Interviewer: The target is a BTB domain-containing protein from Aspergillus subgenus Circumdati: MEPTNDTNNDQVFLQISDRQFITSKSTLSQKSTFFEALFSTRWNNQRPDGCYFLDADPNLFEHILLYCRRGIFPLFYDRACGHNYSLYLQLLQEARYFGIDGLREWLEEEKYLQAVKIEYSVKVMKVPEYLMCYTRLANTELEYFPH

The starting design is a 94-residue minibinder: GSKITIEAGDVTLEIEEKDGEIDATLIVGNKRKTAHFKDKDFLDGAMDLLAEFEDNPDVPKVQQAVQVVNLAREDKLKPEAETKDGIIIIRLSN

Predicted structure:
């Protein structure tokens, strides 16, 4: 006989748009009021196969899950362009939606600018203007130089 | 070999690399933890070590510094760390 009754299984399958994530209900519920509510009710939108479907960006959800699992904050930083503020803002919207206060507060306070400062001890680089990102750089000493 | 020391409050993380192997030492107050892992596992290994102390308010700062050091390693830059006025400064050089 299969253990198909109300056996407490902490494992959960989430279909986030076109990607499936396998994780623990307790991991998500511990840090997310959305998932705490979702997993506490029997009439929520669980599919017949037991999977929960959510219409969200799976790339951003990777960062939600990483935070819920390990308390790790994102670093959306590229050497050429610096911090990707659009991605921080997009993740902030996800953190608000999923009710993840720790991540939300960190992003609202722009803590990615405050705890670690990045300084390059490098020669001035000449980069064609059409290749320079116009987003804010990690430190103000690195600027693009049209040729 | 190379060695980098990252500090914030009572959290100190020392990373020493030799021959593709990494010895990491984490000191939080009076507690000391060590880990040994391969170069390719740098980010995961360092983050696993720090995760045990995630309630410490300075651990997120050190985690961010580890992420910056990992980016530097991927770009073959040499990182040096210094902490001034509660801010971790990572200086990257060729």
């Amino acid at each position: 006989m299969e253990p198909t009754n109300d056996t407490n299984n902490d494992q959960v399958f989430l279909q986030i748009s076109d990607r499936q994530f396998i994780t623990s209900k307790s991991t998500l519920s511990q840090k997310s009021t959305f998932f705490e509510a979702l997993f506490s009710t029997r009439w929520n939108n669980q599919r017949p196969d037991g999977c929960y479907f959510l219409d969200a960006d799976p790339n951003l959800f990777e960062h939600i899950l990483l935070y819920c699992r390990r308390g790790i904050f994102p670093l959306f930083y590229d050497r050429a362009c610096g911090h990707n503020y659009s991605l921080y803002l997009q993740l902030l919207q996800e953190a608000r939606y999923f009710g993840i206060d720790g991540l939300r507060e960190w992003l609202e306070e722009e803590k990615y600018l405050q705890a670690v400062k990045i300084e390059y001890s490098v020669k001035v680089m000449k980069v064609p203007e059409y290749l320079m990102c116009y987003t804010r750089l990690a430190n103000t000493e690195l600027e693009y130089f049209p040729h | 070999g190379s060695k980098i020391t990252i500090e914030a409050g009572d959290v100190t993380l020392e990373i020493e690399e030799k021959d593709g192997e990494i010895d990491a030492t984490l000191i939080v107050g009076n507690k000391r933890k060590t880990a040994h892992f391969k170069d390719k596992d740098f980010l995961d290994g360092a983050m696993d070590l720090l995760a045990e102390f995630e309630d410490n308010p300075d651990v997120p700062k050190v985690q961010q510094a580890v992420q910056v050091v990992n980016l530097a390693r991927e770009d073959k830059l040499k990182p040096e760390a210094e902490t001034k006025d509660g801010i971790i400064i990572i200086r990257l050089s060729n």

Where do they meet?

Designer: Binder strand 6 pairs with the target's strand around K117 and E119. Binder helix 2 covers target F73, L75, Y77, V116 and I118, while binder D48 and E54 form salt bridges with target R70 and K31. All structures and binding effects here are computed, not measured, and may be mistaken.

Interviewer: The start is our baseline. What about V68->I and D75->Y in helix 2?

Designer: V68 rests against target I118, and D75 grazes target R79. Predicted binding is far weaker, with no reliable placement of the binder. Added bulk may crowd the interface, but either change could be responsible.

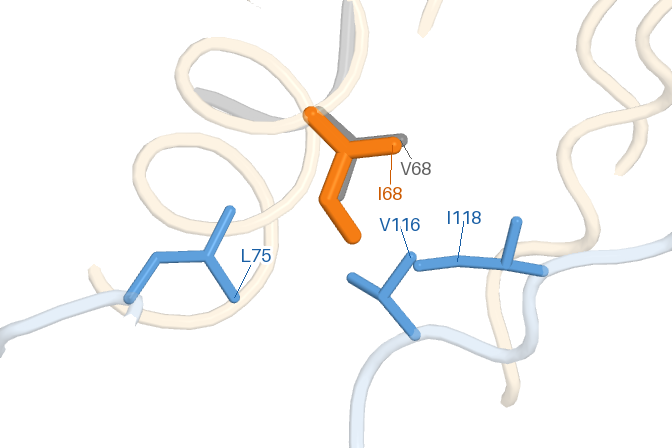
V68->I overlaid on the baseline pose near target L75, V116 and I118, with old side chains gray, new ones orange and target residues blue. Only one of the repeated predictions is pictured each time, with dashes for its possible hydrogen bonds; the text goes by what most predictions agree on, which may be fewer bonds.

Interviewer: And L77->P with I89->V?

Designer: Loop residue L77 contacts target R79; I89, in strand 6, contacts target E119. Again predicted binding is much weaker and the pose uncertain. Proline restricts the backbone and might distort the loop.

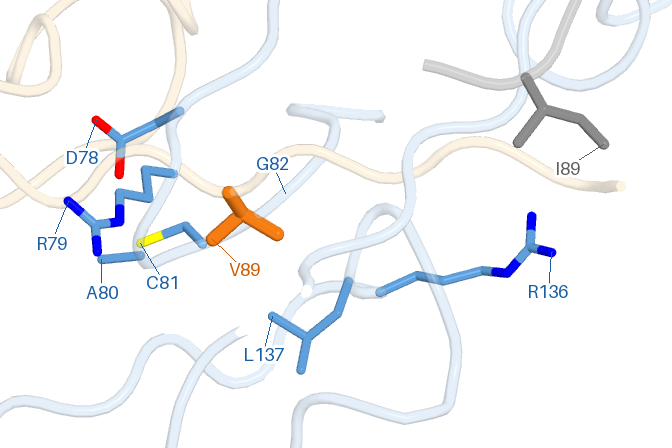
I89->V overlaid on the baseline pose, with target D78 to G82, R136 and L137.

Interviewer: How about P60->Q and L71->M in helix 2?

Designer: P60 meets target F73, and L71 meets target L75 and Y77. The pair strengthens predicted binding and becomes the baseline. Q60 keeps F73, M71 keeps Y77, and binder V68 picks up L75, though binder M47 and L77 lose contacts. More flexible side chains may let the helix settle better.

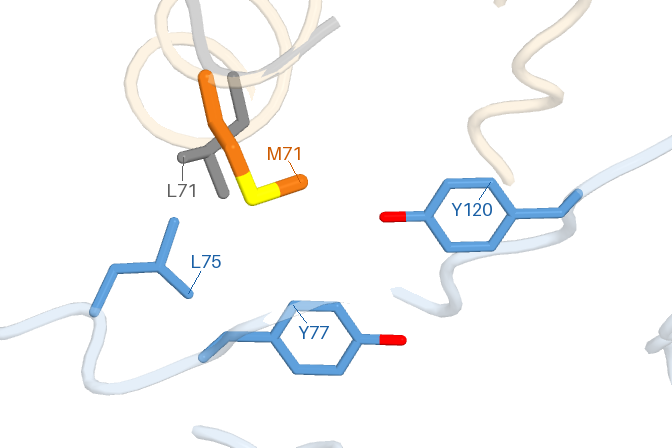
L71->M beside target L75, Y77 and Y120.

Interviewer: What do A65->P and M71->S do?

Designer: In that helix, A65 brushes target V116 and M71 lies against target Y77. Predicted binding turns far weaker, leaving no dependable pose. Proline tends to break helices, and serine gives up methionine's hydrophobic reach; either could explain it.

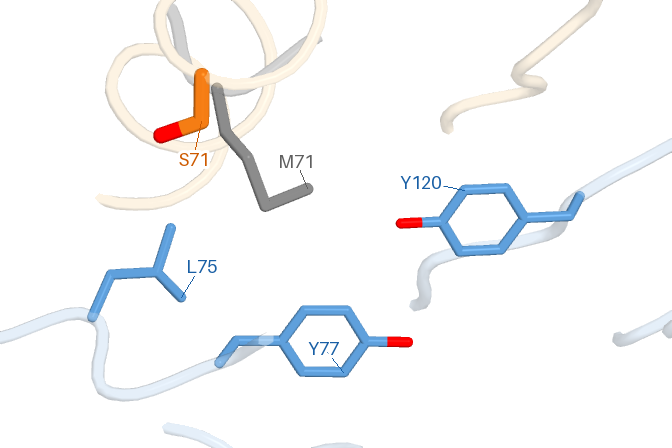
M71->S overlaid on the baseline pose near target L75, Y77 and Y120.

Interviewer: Take V68->T with L92->I.

Designer: V68 touches target L75 and I118. L92, in strand 6, touches target Y120 and makes backbone bonds with E119 and S121. Predicted binding is about unchanged, so the baseline stays. T68 loses L75 but keeps I118, and I92 retains the strand pairing and Y120. Similar side-chain sizes probably preserve the fit.

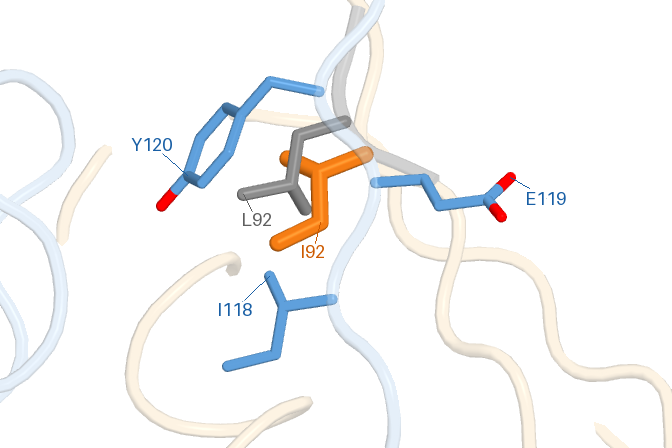
L92->I beside target I118, E119 and Y120.

Interviewer: What happens with Q60->Y and I87->V?

Designer: Q60 contacts target F73, and I87, in strand 6, contacts target K117. Predicted binding is far stronger, and both changes enter the baseline. Y60 spans target F73, W106, K111 and A115, while V87 only skims the target's strand. Binder Q64 shifts to target W106 and the P74 backbone. The ring plausibly fills a partly aromatic patch, though its effect isn't isolated.

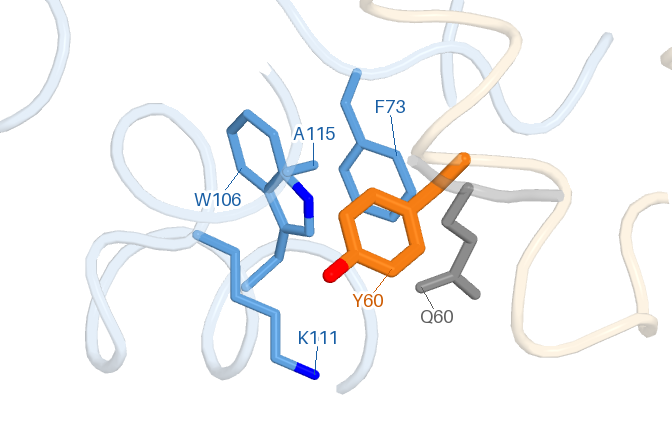
Q60->Y among target F73, W106, K111 and A115.

Interviewer: Then D39->E with Y60->Q?

Designer: Loop residue D39 has no lasting target contact, while Y60 covers that patch. The result is much weaker predicted binding, and the baseline holds. Neither new residue engages the target steadily, and binder Q64 loses target W106 and P74. Removing the ring seems the likelier cause.

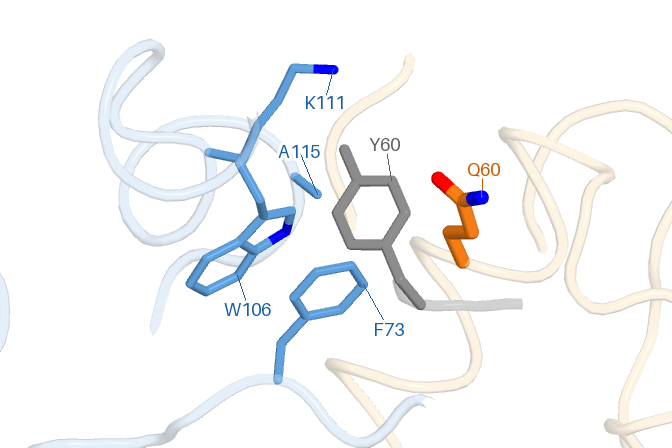
Y60->Q near target F73, W106, K111 and A115.

Interviewer: And Y60->Q with Q64->A?

Designer: Y60 again starts on that patch, and Q64, a helical turn away, touches target W106 and hydrogen-bonds to the P74 backbone. Predicted binding comes out stronger, making this the baseline. Q60 touches target F73, A64 fits against W106 and V116, and binder Q63 bonds to the F73 backbone. So tyrosine is dispensable here, perhaps because a small residue at 64 lets the helix sit closer.

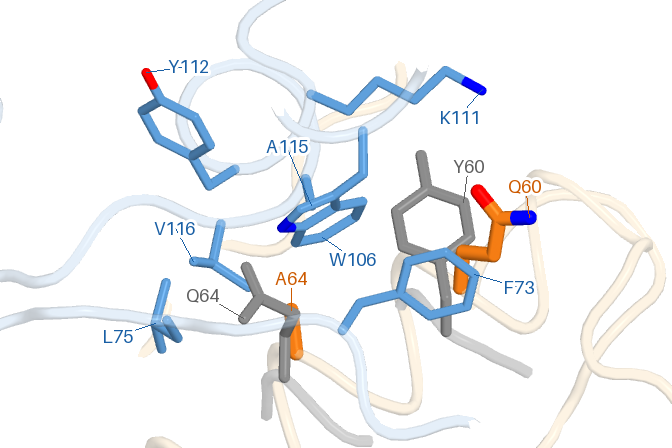
Q64->A and Y60->Q with target F73, L75, W106, K111, Y112, A115 and V116.

Interviewer: What about A51->L and Q60->K?

Designer: A51, in helix 1, just reaches target R70, and Q60 rests on target F73. Predicted binding is weaker, so neither is kept. L51 now leans on R70 and K60 still meets F73, so contacts don't explain the drop. Repulsion between K60 and target K111 is one possibility.

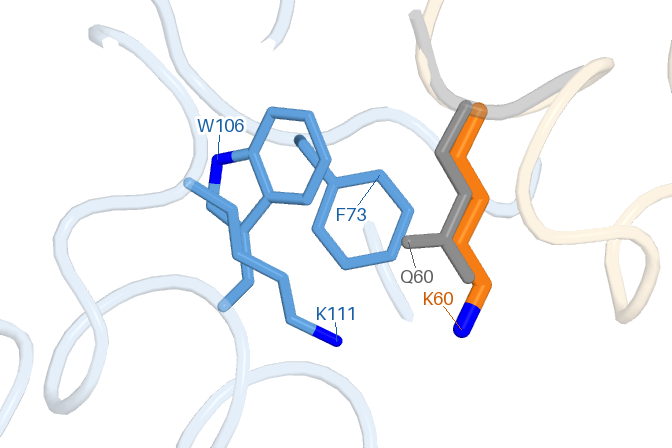
Q60->K near target F73, W106 and K111.

Interviewer: How do L77->K and I90->N fare?

Designer: L77 now contacts target Y120, and I90, in strand 6, makes backbone bonds with target K117 and E119. They give far weaker predicted binding and no trustworthy pose. Both replace hydrophobic side chains with polar ones, and asparagine also suits strands poorly, which might loosen the pairing.

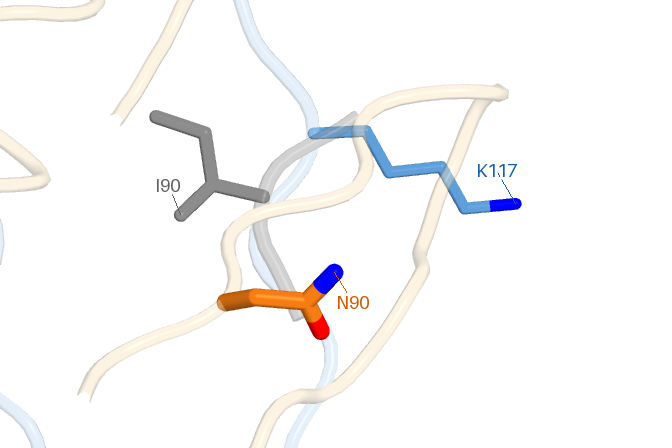
I90->N overlaid on the baseline pose beside target K117.

Interviewer: Consider K61->R and A65->L.

Designer: Both sit in helix 2, K61 against target A115 and A65 in slight contact with target V116. Predicted binding is far weaker, and the binder finds no convincing position. Larger side chains may not fit so near the target's strand.

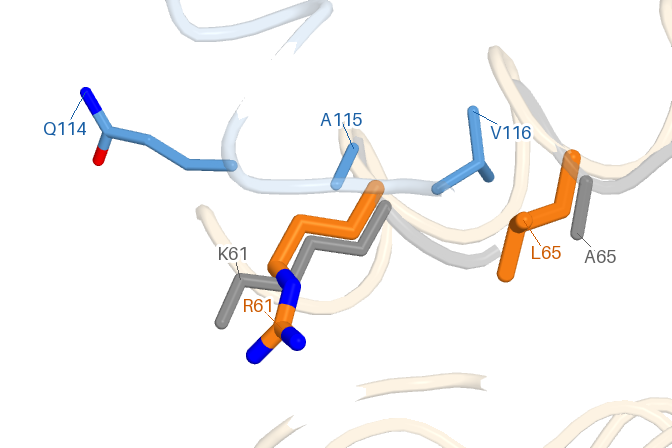
K61->R and A65->L overlaid on the baseline pose near target Q114, A115 and V116.

Interviewer: And D44->E with A51->K in helix 1?

Designer: D44 forms a salt bridge and a backbone hydrogen bond with target R70, which A51 grazes. Predicted binding hardly moves, and the baseline remains. E44 keeps only the salt bridge, while K51 bonds to the backbone of target R69. The loss and gain may offset each other.

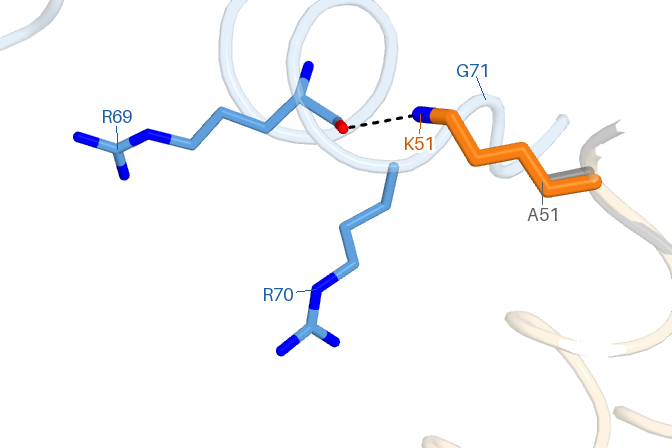
A51->K beside target R69, R70 and G71.

Interviewer: What comes of V68->I with L77->H?

Designer: V68 contacts target I118, and L77 contacts target Y120. Predicted binding weakens, so both are dropped. Yet I68 reaches target L75, Y77, V116 and I118, and H77 trades Y120 for a hydrogen bond to R79. More contacts needn't mean a better fit: isoleucine may crowd the site, or leucine's hydrophobic contact may be missed.

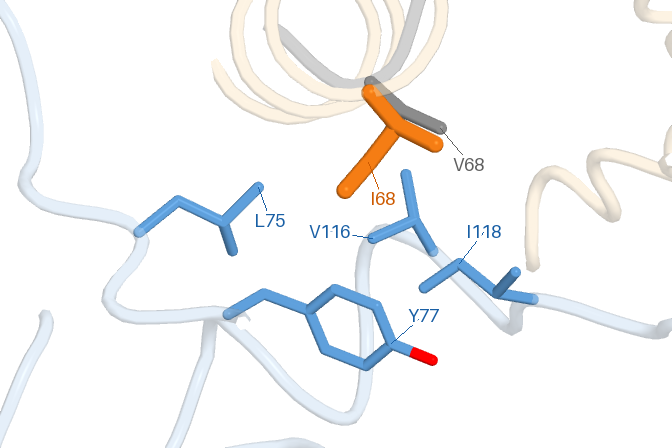
V68->I among target L75, Y77, V116 and I118.

Interviewer: How about I89->V with N94->D?

Designer: I89 touches target E119; N94, at the chain's end, has no persistent target contact. Predicted binding is essentially level, and the baseline stands. V89 keeps E119, and D94 brushes target V122. Valine appears tolerated, which points toward the proline as the trouble in the earlier design combining I89->V with L77->P.

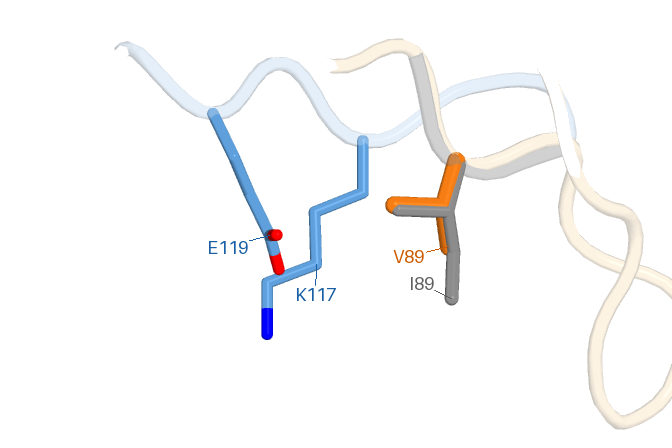
I89->V beside target K117 and E119.

Interviewer: And D44->E with D48->E?

Designer: Both helix 1 aspartates form salt bridges with target R70. Predicted binding stays about the same, and neither change is adopted. E44 only grazes R70 and E48 loses steady contact, suggesting these bridges contribute little.

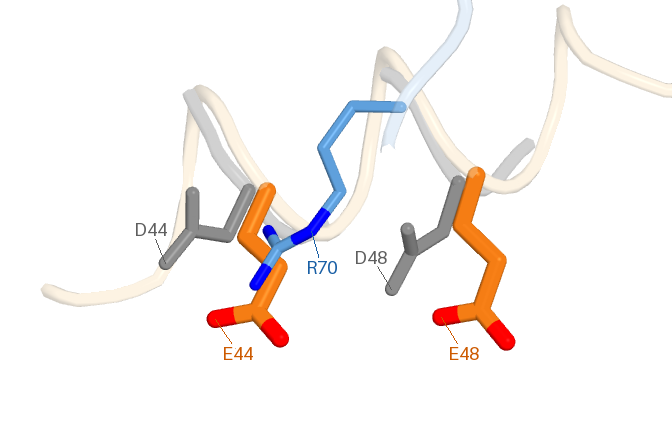
D44->E and D48->E near target R70.

Interviewer: Which design is best overall?

Designer: The one carrying P60->Q, Q64->A, L71->M and I87->V, with a confidently modelled interface and far stronger predicted binding than the start: GSKITIEAGDVTLEIEEKDGEIDATLIVGNKRKTAHFKDKDFLDGAMDLLAEFEDNPDVQKVQAAVQVVNMAREDKLKPEAETKDGVIIIRLSN

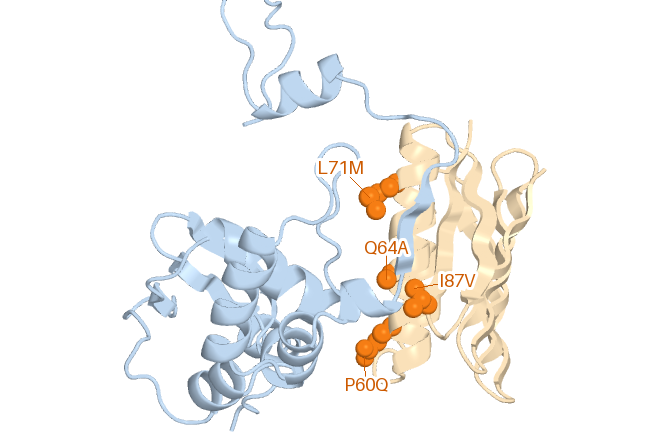
The final complex, with the target pale blue, the binder pale orange and side chains that differ from the start as orange spheres.

Interviewer: So what does this target want from a binder?

Designer: The predictions favor a strand and a helix working together. Binder I88, I90 and L92 pair through their backbones with target A115 to S121, with leucine or isoleucine at 92 against target Y120 and binder R91 bridging to E119.

On the helix, they favor alanine at 64 against target W106 and V116, a valine-sized residue at 68 against I118, and methionine at 71 against Y77. Binder Q63 and Q67 hydrogen-bond to the target's F73 backbone. Position 60 does well as tyrosine alongside Q64, and the combination of Q60 with A64 does better still. Leucine suits loop position 77, while the acidic residues facing target R70 seem forgiving.

Since changes come in pairs, the cautions are inferences: avoid proline at binder 65 or 77, extra bulk at 61, 65 or 68, lysine at 60, and polar replacements at 71, 77 or 90.